# Substitutions in an antibody Fv against a bacterial cytotoxin

The target is a bacterial cytotoxin, or possibly one domain of it. Its binding site spans helices, strands and loops, mixing nonpolar side chains with arginines and acidic residues.

Target sequence: MYKLKVPNDIAELIRNMHPYLKKKVRASLQTILSDPYSGKALKDELADLRSFRVGRFRVIYRISDQKLIEIVAIGPRENIYEETFRLLKRK

Starting Fv: VH: QVQLVQSGAEVKKPGASVKVSCKASGYTFKLHYIHWVRQAPGQGLEWMGRIYPYRGSTKYAPRLQDRVTMTRDTSTSTVYMELSSLRSEDTAVYYCARDDLFKVGDEPPEFYWGQGTTVTVSS VL: DVVMTQSPLSLPVTLGQPASISCKSSQSLLDDDGETPLNWFQQRPGQSPRRLIYKVSNRGSGVPDRFSGSGSGTDFTLKISRVEAEDVGVYYCMQDLDGPSTFGQGTRLEIK

Predicted starting complex, target first:
Amino acid sequence: MYKLKVPNDIAELIRNMHPYLKKKVRASLQTILSDPYSGKALKDELADLRSFRVGRFRVIYRISDQKLIEIVAIGPRENIYEETFRLLKRK
Amino acid sequence: QVQLVQSGAEVKKPGASVKVSCKASGYTFKLHYIHWVRQAPGQGLEWMGRIYPYRGSTKYAPRLQDRVTMTRDTSTSTVYMELSSLRSEDTAVYYCARDDLFKVGDEPPEFYWGQGTTVTVSS
Amino acid sequence: DVVMTQSPLSLPVTLGQPASISCKSSQSLLDDDGETPLNWFQQRPGQSPRRLIYKVSNRGSGVPDRFSGSGSGTDFTLKISRVEAEDVGVYYCMQDLDGPSTFGQGTRLEIK
Repeated sequence: MYKLKVPNDIAELIRNMHPYLKKKVRASLQTILSDPYSGKALKDELADLRSFRVGRFRVIYRISDQKLIEIVAIGPRENIYEETFRLLKRK
Repeated sequence: QVQLVQSGAEVKKPGASVKVSCKASGYTFKLHYIHWVRQAPGQGLEWMGRIYPYRGSTKYAPRLQDRVTMTRDTSTSTVYMELSSLRSEDTAVYYCARDDLFKVGDEPPEFYWGQGTTVTVSS
Repeated sequence: DVVMTQSPLSLPVTLGQPASISCKSSQSLLDDDGETPLNWFQQRPGQSPRRLIYKVSNRGSGVPDRFSGSGSGTDFTLKISRVEAEDVGVYYCMQDLDGPSTFGQGTRLEIK
């Protein structure tokens, strides 16, 4: 069985969403957990990540070798890939 | 019920900067884009950029990217557009607009416009 | 930049007659979700714009049935089946594919 890892800042974002959006996002996380390869595989600098659609929003995640699904970012599709790239470059 | 209230008219000299505010009222400030669009007298609409208030991430029109900065203050539900090195051709009405990123129920997503802010750049 | 080209730029119409406005993009507006983020806005004299159509053919809230949108790829059309006096104004198409977004030049609709 896969395990889901939601970083604290993303958990807080979900907690503070409008209830209607929160419900859709939580349902999407369950779908990802039950079918981890359902999201679209990303390319280039983001090649080890996948993107799951929630309307105009995207959930960006990684599947690791130990059946761990790590949520990397959530945001609107038009900005999310650039924001994810910037998050991955921060150290 | 959703309102976007913009700051008042500005008169500026060439070379100055202007900062226009747009205060959103409503529940969903952080999770909707705010666009900035301007309209010179007798001219069409020109997209200047957008901001996603949650992360503060922006996208700007390439023609303006060296002069425009968009920011937000989530505690006051306010976005700002600052345009520097003003020229006479920057004289325009500046609009903010909220682009709904999700819909509630079956209602169409909305695109709400502020009332506009006149900026006059006179030599 | 995606260039949006409208035609005609000026459209005089007799009340009760149909009107049609063309918008062409310099590249396909089909996104990787199979959606096409092409909007139509109306600006009545002295007012802020309002959105009439989103995603090519979907009417916004409170938009009358006489407005319809169509098209795909690079060619899009806004139609008004029967022009009314309140339809006077300027109409803009706008693409919102991935940013930067761009507007067409506008089409001024007037009653003859």

Numbering is sequential along each chain. Binder residues are marked heavy or light, and unmarked residues belong to the target. All structures and binding outcomes here come from computation, not measurement. Each variant is built on the running best, initially the starting Fv.

## Heavy Ser57→Lys and light Leu97→Gly

Heavy Ser57 in CDR-H2 hydrogen-bonds to Asn79 and Glu83, while light Leu97 in CDR-L3 makes a backbone hydrogen bond to Arg77. Are lysine and glycine, respectively, a gain, a loss or neutral for binding?

A predicted loss. The model cannot place this variant reliably, and neither substitution can be blamed alone.

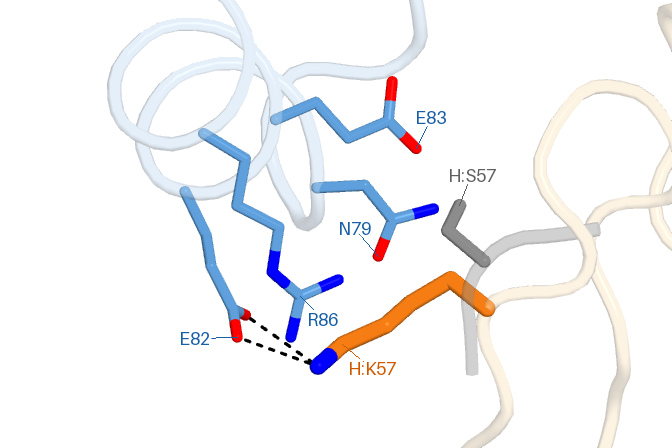
Heavy Ser57→Lys, with the old side chain gray, the new one orange, and target Asn79, Glu82, Glu83 and Arg86 blue. The close-ups each come from a single predicted structure, whose polar contacts are dashed; the discussion ignores those that don't recur across predictions.

## Heavy Leu101→Ile

Heavy Leu101 in CDR-H3 nestles against Arg56, Phe57 and Pro76. Does the isoleucine variant retain, exceed or fall short of the binding of the running best?

It is predicted to fall short, with no dependable bound structure. Both side chains are nonpolar and equal in size, so the position of the branch probably matters.

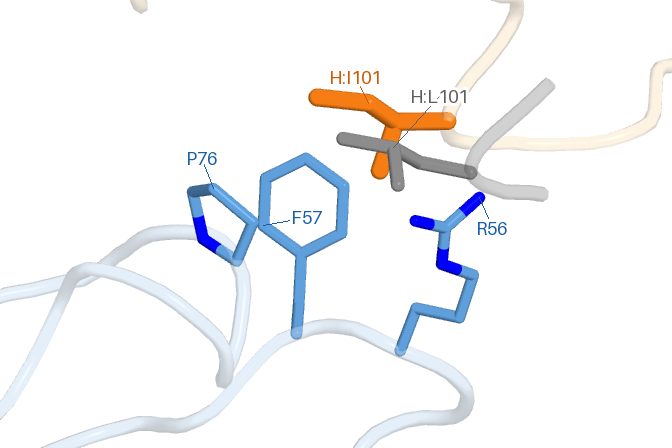
Heavy Leu101→Ile beside target Arg56, Phe57 and Pro76.

## Heavy Phe102→Tyr

Heavy Phe102 in CDR-H3 rests against His18 and Leu21. Is binding preserved with tyrosine?

Preserved and greatly improved, the prediction says, and this variant becomes the running best. The ring now also meets Phe57. Elsewhere, backbone hydrogen bonds between heavy Arg50 and Glu78 and between light Leu97 and Arg77 disappear, as does a close approach of light Asp96 to the similarly charged Glu78. The added hydroxyl may suit the partly polar surroundings of His18.

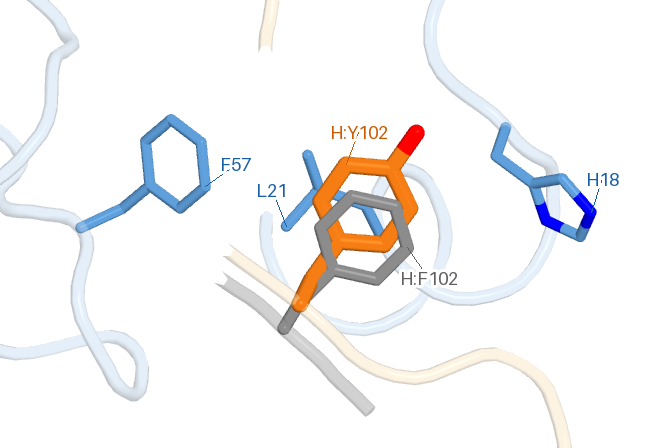
Heavy Phe102→Tyr beside target His18, Leu21 and Phe57.

## Heavy Tyr33→Gln and heavy Leu101→Tyr

Heavy Tyr33 in CDR-H1 lies against Pro76 and Glu78, hydrogen-bonding to the latter. Heavy Leu101 contacts Arg56, Phe57 and Pro76. Were the binder to carry glutamine and tyrosine at these positions, how would it fare?

Likely far worse than the running best. The glutamine only grazes the target, while the new tyrosine keeps leucine's partners. Among other shifts, heavy Tyr102 loses Phe57. Removing one ring, crowding in another, or both could be responsible.

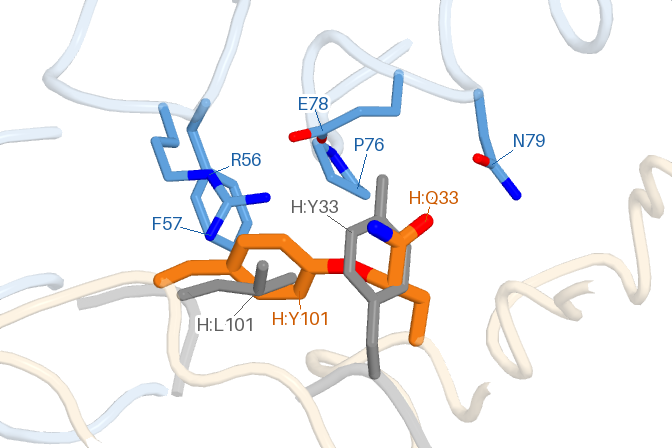
Heavy Tyr33→Gln and heavy Leu101→Tyr with target Arg56, Phe57, Pro76, Glu78 and Asn79.

## Heavy Gly105→Met

Heavy Gly105 in CDR-H3 just brushes Tyr20. Is methionine a gain, a loss or neutral?

A large predicted loss, with no reliable placement on the target. The loop may need glycine's backbone freedom or lack room for a side chain.

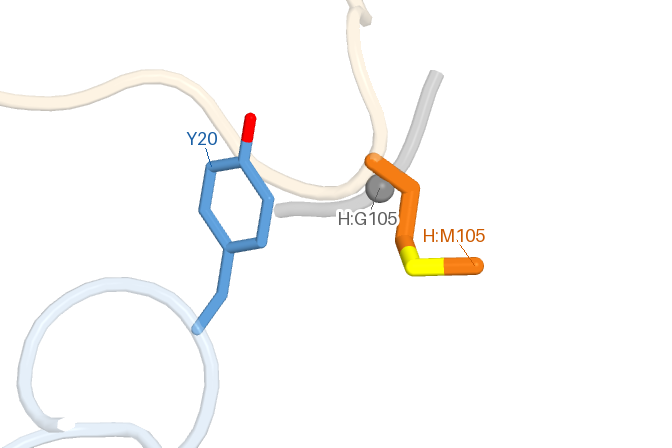
Heavy Gly105→Met near target Tyr20.

## Heavy Tyr52→Phe

Heavy Tyr52 in CDR-H2 leans on Pro76. Does the phenylalanine variant match, exceed or fall short of the running best?

Its computed binding falls short. The ring still meets Pro76, and light Asp96 again approaches Glu78. The hydroxyl appears useful, though the contacts do not clearly show why.

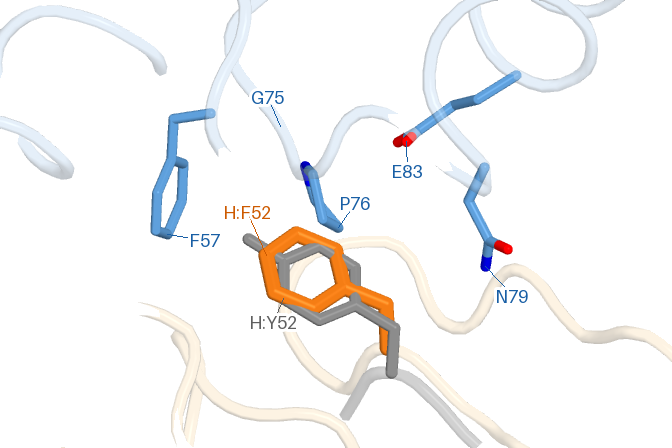
Heavy Tyr52→Phe with target Phe57, Gly75, Pro76, Asn79 and Glu83.

## Light Asp96→Thr

Light Asp96 in CDR-L3 forms a salt bridge with Arg56. Is binding preserved with threonine?

No, predicted binding is greatly reduced. Threonine only skims Glu78, and heavy Tyr33 gains a hydrogen bond to Asn79. The salt bridge is gone, but that need not be the cause: threonine branches close to the backbone and may fit this loop poorly.

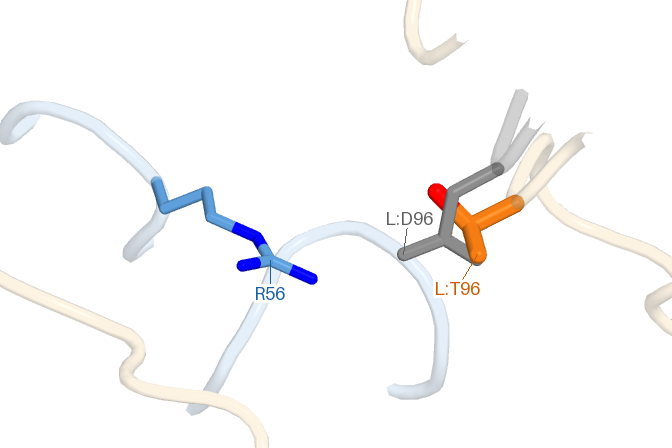
Light Asp96→Thr near target Arg56.

## Heavy Leu101→Asp

Heavy Leu101 sits among Arg56, Phe57 and Pro76. Were it aspartate, how would the binder fare?

Likely far worse, and the model settles on no bound arrangement. Even with an arginine nearby, burying a charge against phenylalanine and proline is probably costly.

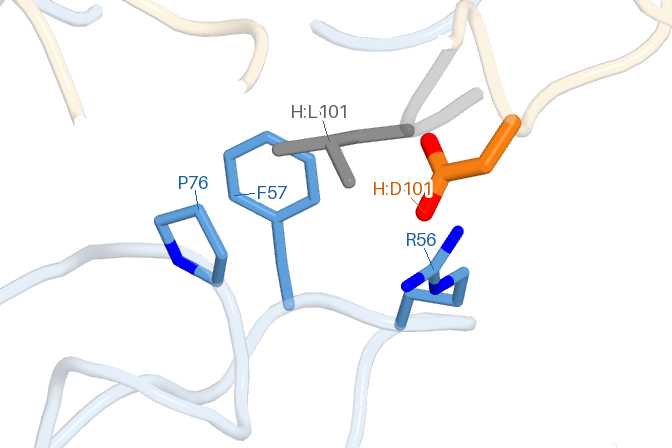
Heavy Leu101→Asp beside target Arg56, Phe57 and Pro76.

## Heavy Tyr102→Ala and light Asp32→Phe

Heavy Tyr102 contacts His18, Leu21 and Phe57, while light Asp32 in CDR-L1 pairs with Arg77. Do alanine and phenylalanine, respectively, make a gain, a loss or no difference?

A large predicted loss, with no trustworthy structure to inspect. One substitution removes a packing ring and the other a complementary charge, so either could contribute.

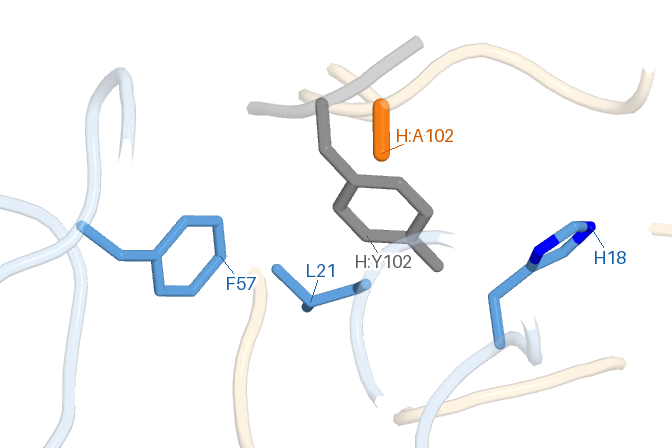
Heavy Tyr102→Ala beside target His18, Leu21 and Phe57.

## Light Pro100→Leu

Light Pro100 in CDR-L3 makes no consistent contact with the target. Does the leucine variant retain, exceed or fall short of the binding of the running best?

It is predicted to exceed it and is carried forward. Leucine makes no lasting contact either, and light Asp98 loses its salt bridge to Arg77. The contacts do not explain the gain, which might arise from loop shape or packing between the antibody chains.

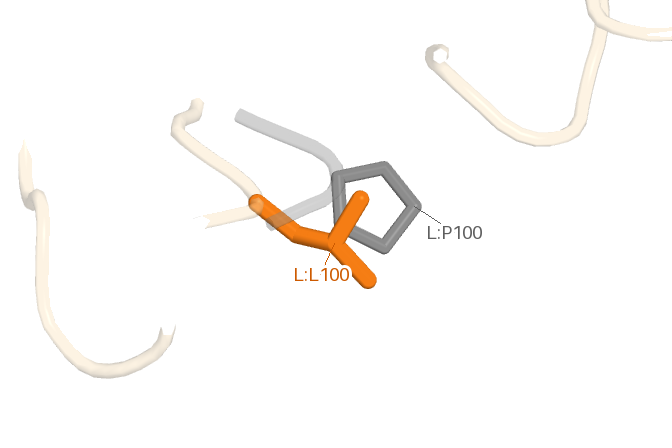
Light Pro100→Leu, with no target residue near enough to draw.

## Heavy Thr28→His

Heavy Thr28 in CDR-H1 makes only glancing contact with His18. Is binding preserved with histidine?

Yes, predicted binding is essentially preserved, and the running best keeps threonine. The new ring lies against His18 and hydrogen-bonds to its backbone. These contacts may merely repay the cost of displacing water.

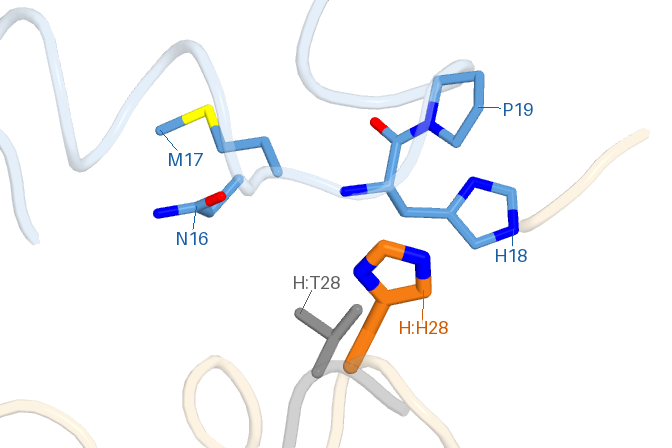
Heavy Thr28→His near target Asn16, Met17, His18 and Pro19.

## Heavy Arg55→Ser and light Glu35→Asp

Heavy Arg55 in CDR-H2 rests on Glu83, while light Glu35 in CDR-L1 has no regular target partner. Were they serine and aspartate, how would the binder fare?

Likely better, and both substitutions enter the running best. The serine hydrogen-bonds to Glu83 and the aspartate forms a salt bridge with Arg53, although heavy Ser57 loses its hydrogen bond to Asn79. Shorter side chains may place their polar groups better here, but their separate effects are unknown.

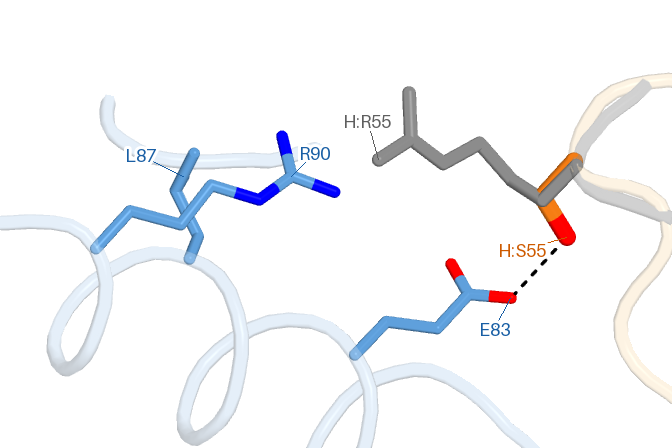
Heavy Arg55→Ser with target Glu83, Leu87 and Arg90.

## Heavy Tyr102→Phe

Heavy Tyr102 still lies against His18, Leu21 and Phe57. Is returning to phenylalanine a gain, a loss or neutral?

A predicted loss. Phenylalanine keeps the same partners, so reaching Phe57 cannot by itself explain tyrosine's advantage. The hydroxyl seems to matter in a way the contacts do not reveal.

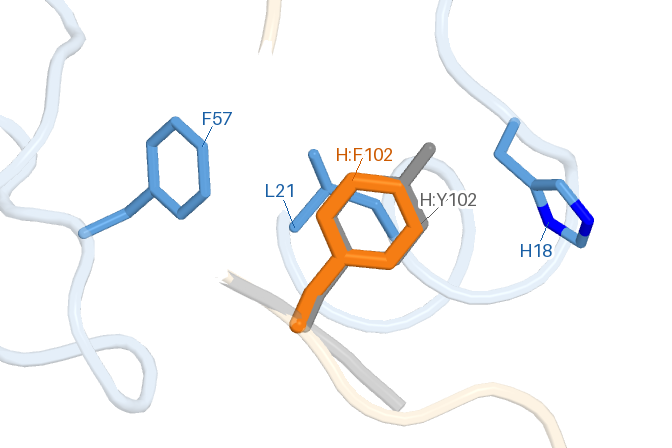
Heavy Tyr102→Phe beside target His18, Leu21 and Phe57.

## Heavy Ser57→Lys and light Asp33→Gln

Heavy Ser57 touches Glu83. Light Asp33 in CDR-L1 forms salt bridges with Arg53, Arg58 and Arg77, plus a backbone hydrogen bond to Arg53. With lysine and glutamine, respectively, does the variant match, exceed or fall short of the running best?

Its modelled binding falls far short. Glutamine keeps the backbone bond and touches Arg58 but loses the salt bridges. Lysine meets Asn79 and pairs with Glu82, yet sits near the positive Arg86. Both lost attraction and new repulsion are plausible causes.

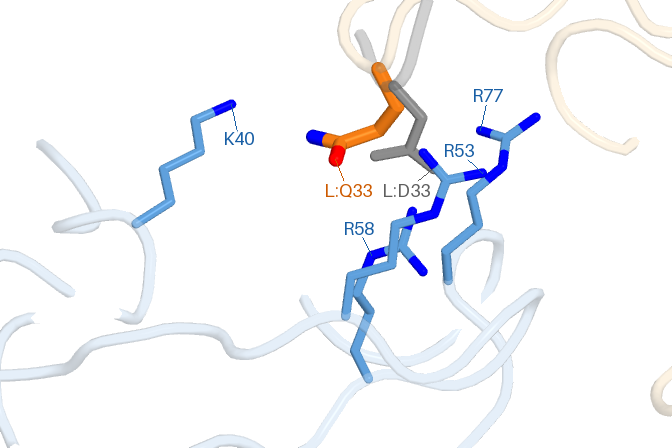
Light Asp33→Gln among target Lys40, Arg53, Arg58 and Arg77.

## Light Asp96→Tyr

Light Asp96 pairs with Arg56 and lies near the negative Glu78. Is binding preserved with tyrosine?

Yes, it is predicted to be essentially unchanged, and the running best keeps aspartate. Tyrosine only brushes Arg56 and Glu78, so the salt bridge appears dispensable. Relief of repulsion may offset its loss, but threonine also removes the charge and fares far worse, which suggests that shape matters too.

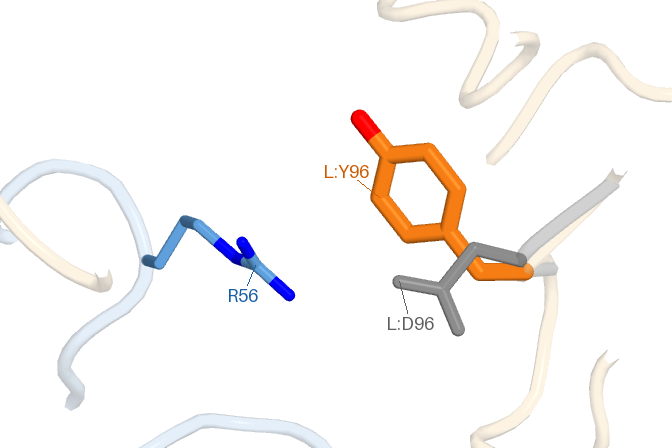
Light Asp96→Tyr near target Arg56.

## Heavy Asp99→Trp and heavy Val104→Ser

In CDR-H3, heavy Asp99 forms a salt bridge with Arg56, and heavy Val104 sits against His18 and Tyr20. Were they tryptophan and serine, how would the binder fare?

Likely far worse, and its position on the target becomes uncertain. The lost charge, added bulk and reduced nonpolar surface could each contribute.

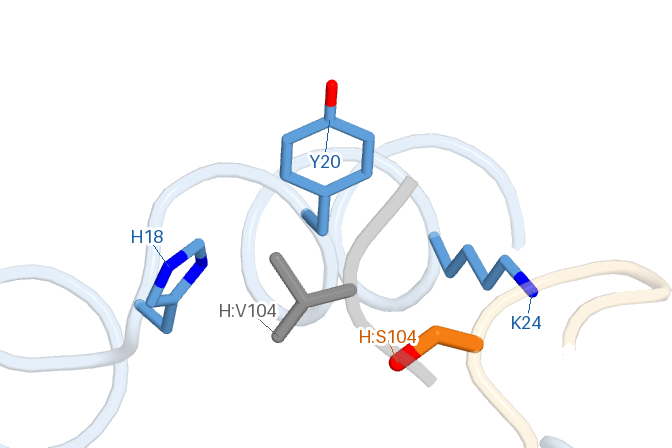
Heavy Val104→Ser, laid onto the earlier design's pose, with target His18, Tyr20 and Lys24.

## What this target wants from a binder

The overall best design: VH: QVQLVQSGAEVKKPGASVKVSCKASGYTFKLHYIHWVRQAPGQGLEWMGRIYPYSGSTKYAPRLQDRVTMTRDTSTSTVYMELSSLRSEDTAVYYCARDDLYKVGDEPPEFYWGQGTTVTVSS VL: DVVMTQSPLSLPVTLGQPASISCKSSQSLLDDDGDTPLNWFQQRPGQSPRRLIYKVSNRGSGVPDRFSGSGSGTDFTLKISRVEAEDVGVYYCMQDLDGLSTFGQGTRLEIK

It carries heavy Arg55→Ser, heavy Phe102→Tyr, light Glu35→Asp and light Pro100→Leu. It is predicted to bind far better than the starting Fv, and its interface is modelled with confidence.

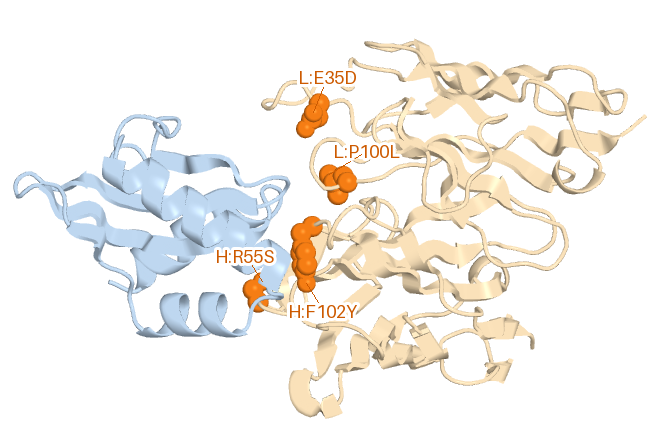
The final complex, with the target pale blue, the binder pale orange and side chains that differ from the start as orange spheres.

In CDR-H3, the predictions favor leucine at heavy 101 against Arg56, Phe57 and Pro76, tyrosine at heavy 102 against His18, Leu21 and Phe57, and glycine at heavy 105. Nearby, they prefer tyrosine to phenylalanine at heavy 52. Heavy Tyr33 and heavy Val104 supply further packing, though neither is varied alone.

Opposite the target's arginines, the favored design places aspartates: heavy 99 at Arg56, and light 31, 33 and 35 around Arg53, Arg58 and Arg77. Small polar serines at heavy 55 and 57 face Glu83. These preferences rest on modelled contacts and paired substitutions. Light 96 accepts aspartate or tyrosine, and light 100 favors leucine over proline despite lacking a steady contact.

The predictions argue against isoleucine or aspartate at heavy 101, removing the hydroxyl at heavy 52 or 102, methionine at heavy 105 and threonine at light 96. Lysine at heavy 57 is also suspect, although it appears only alongside other substitutions.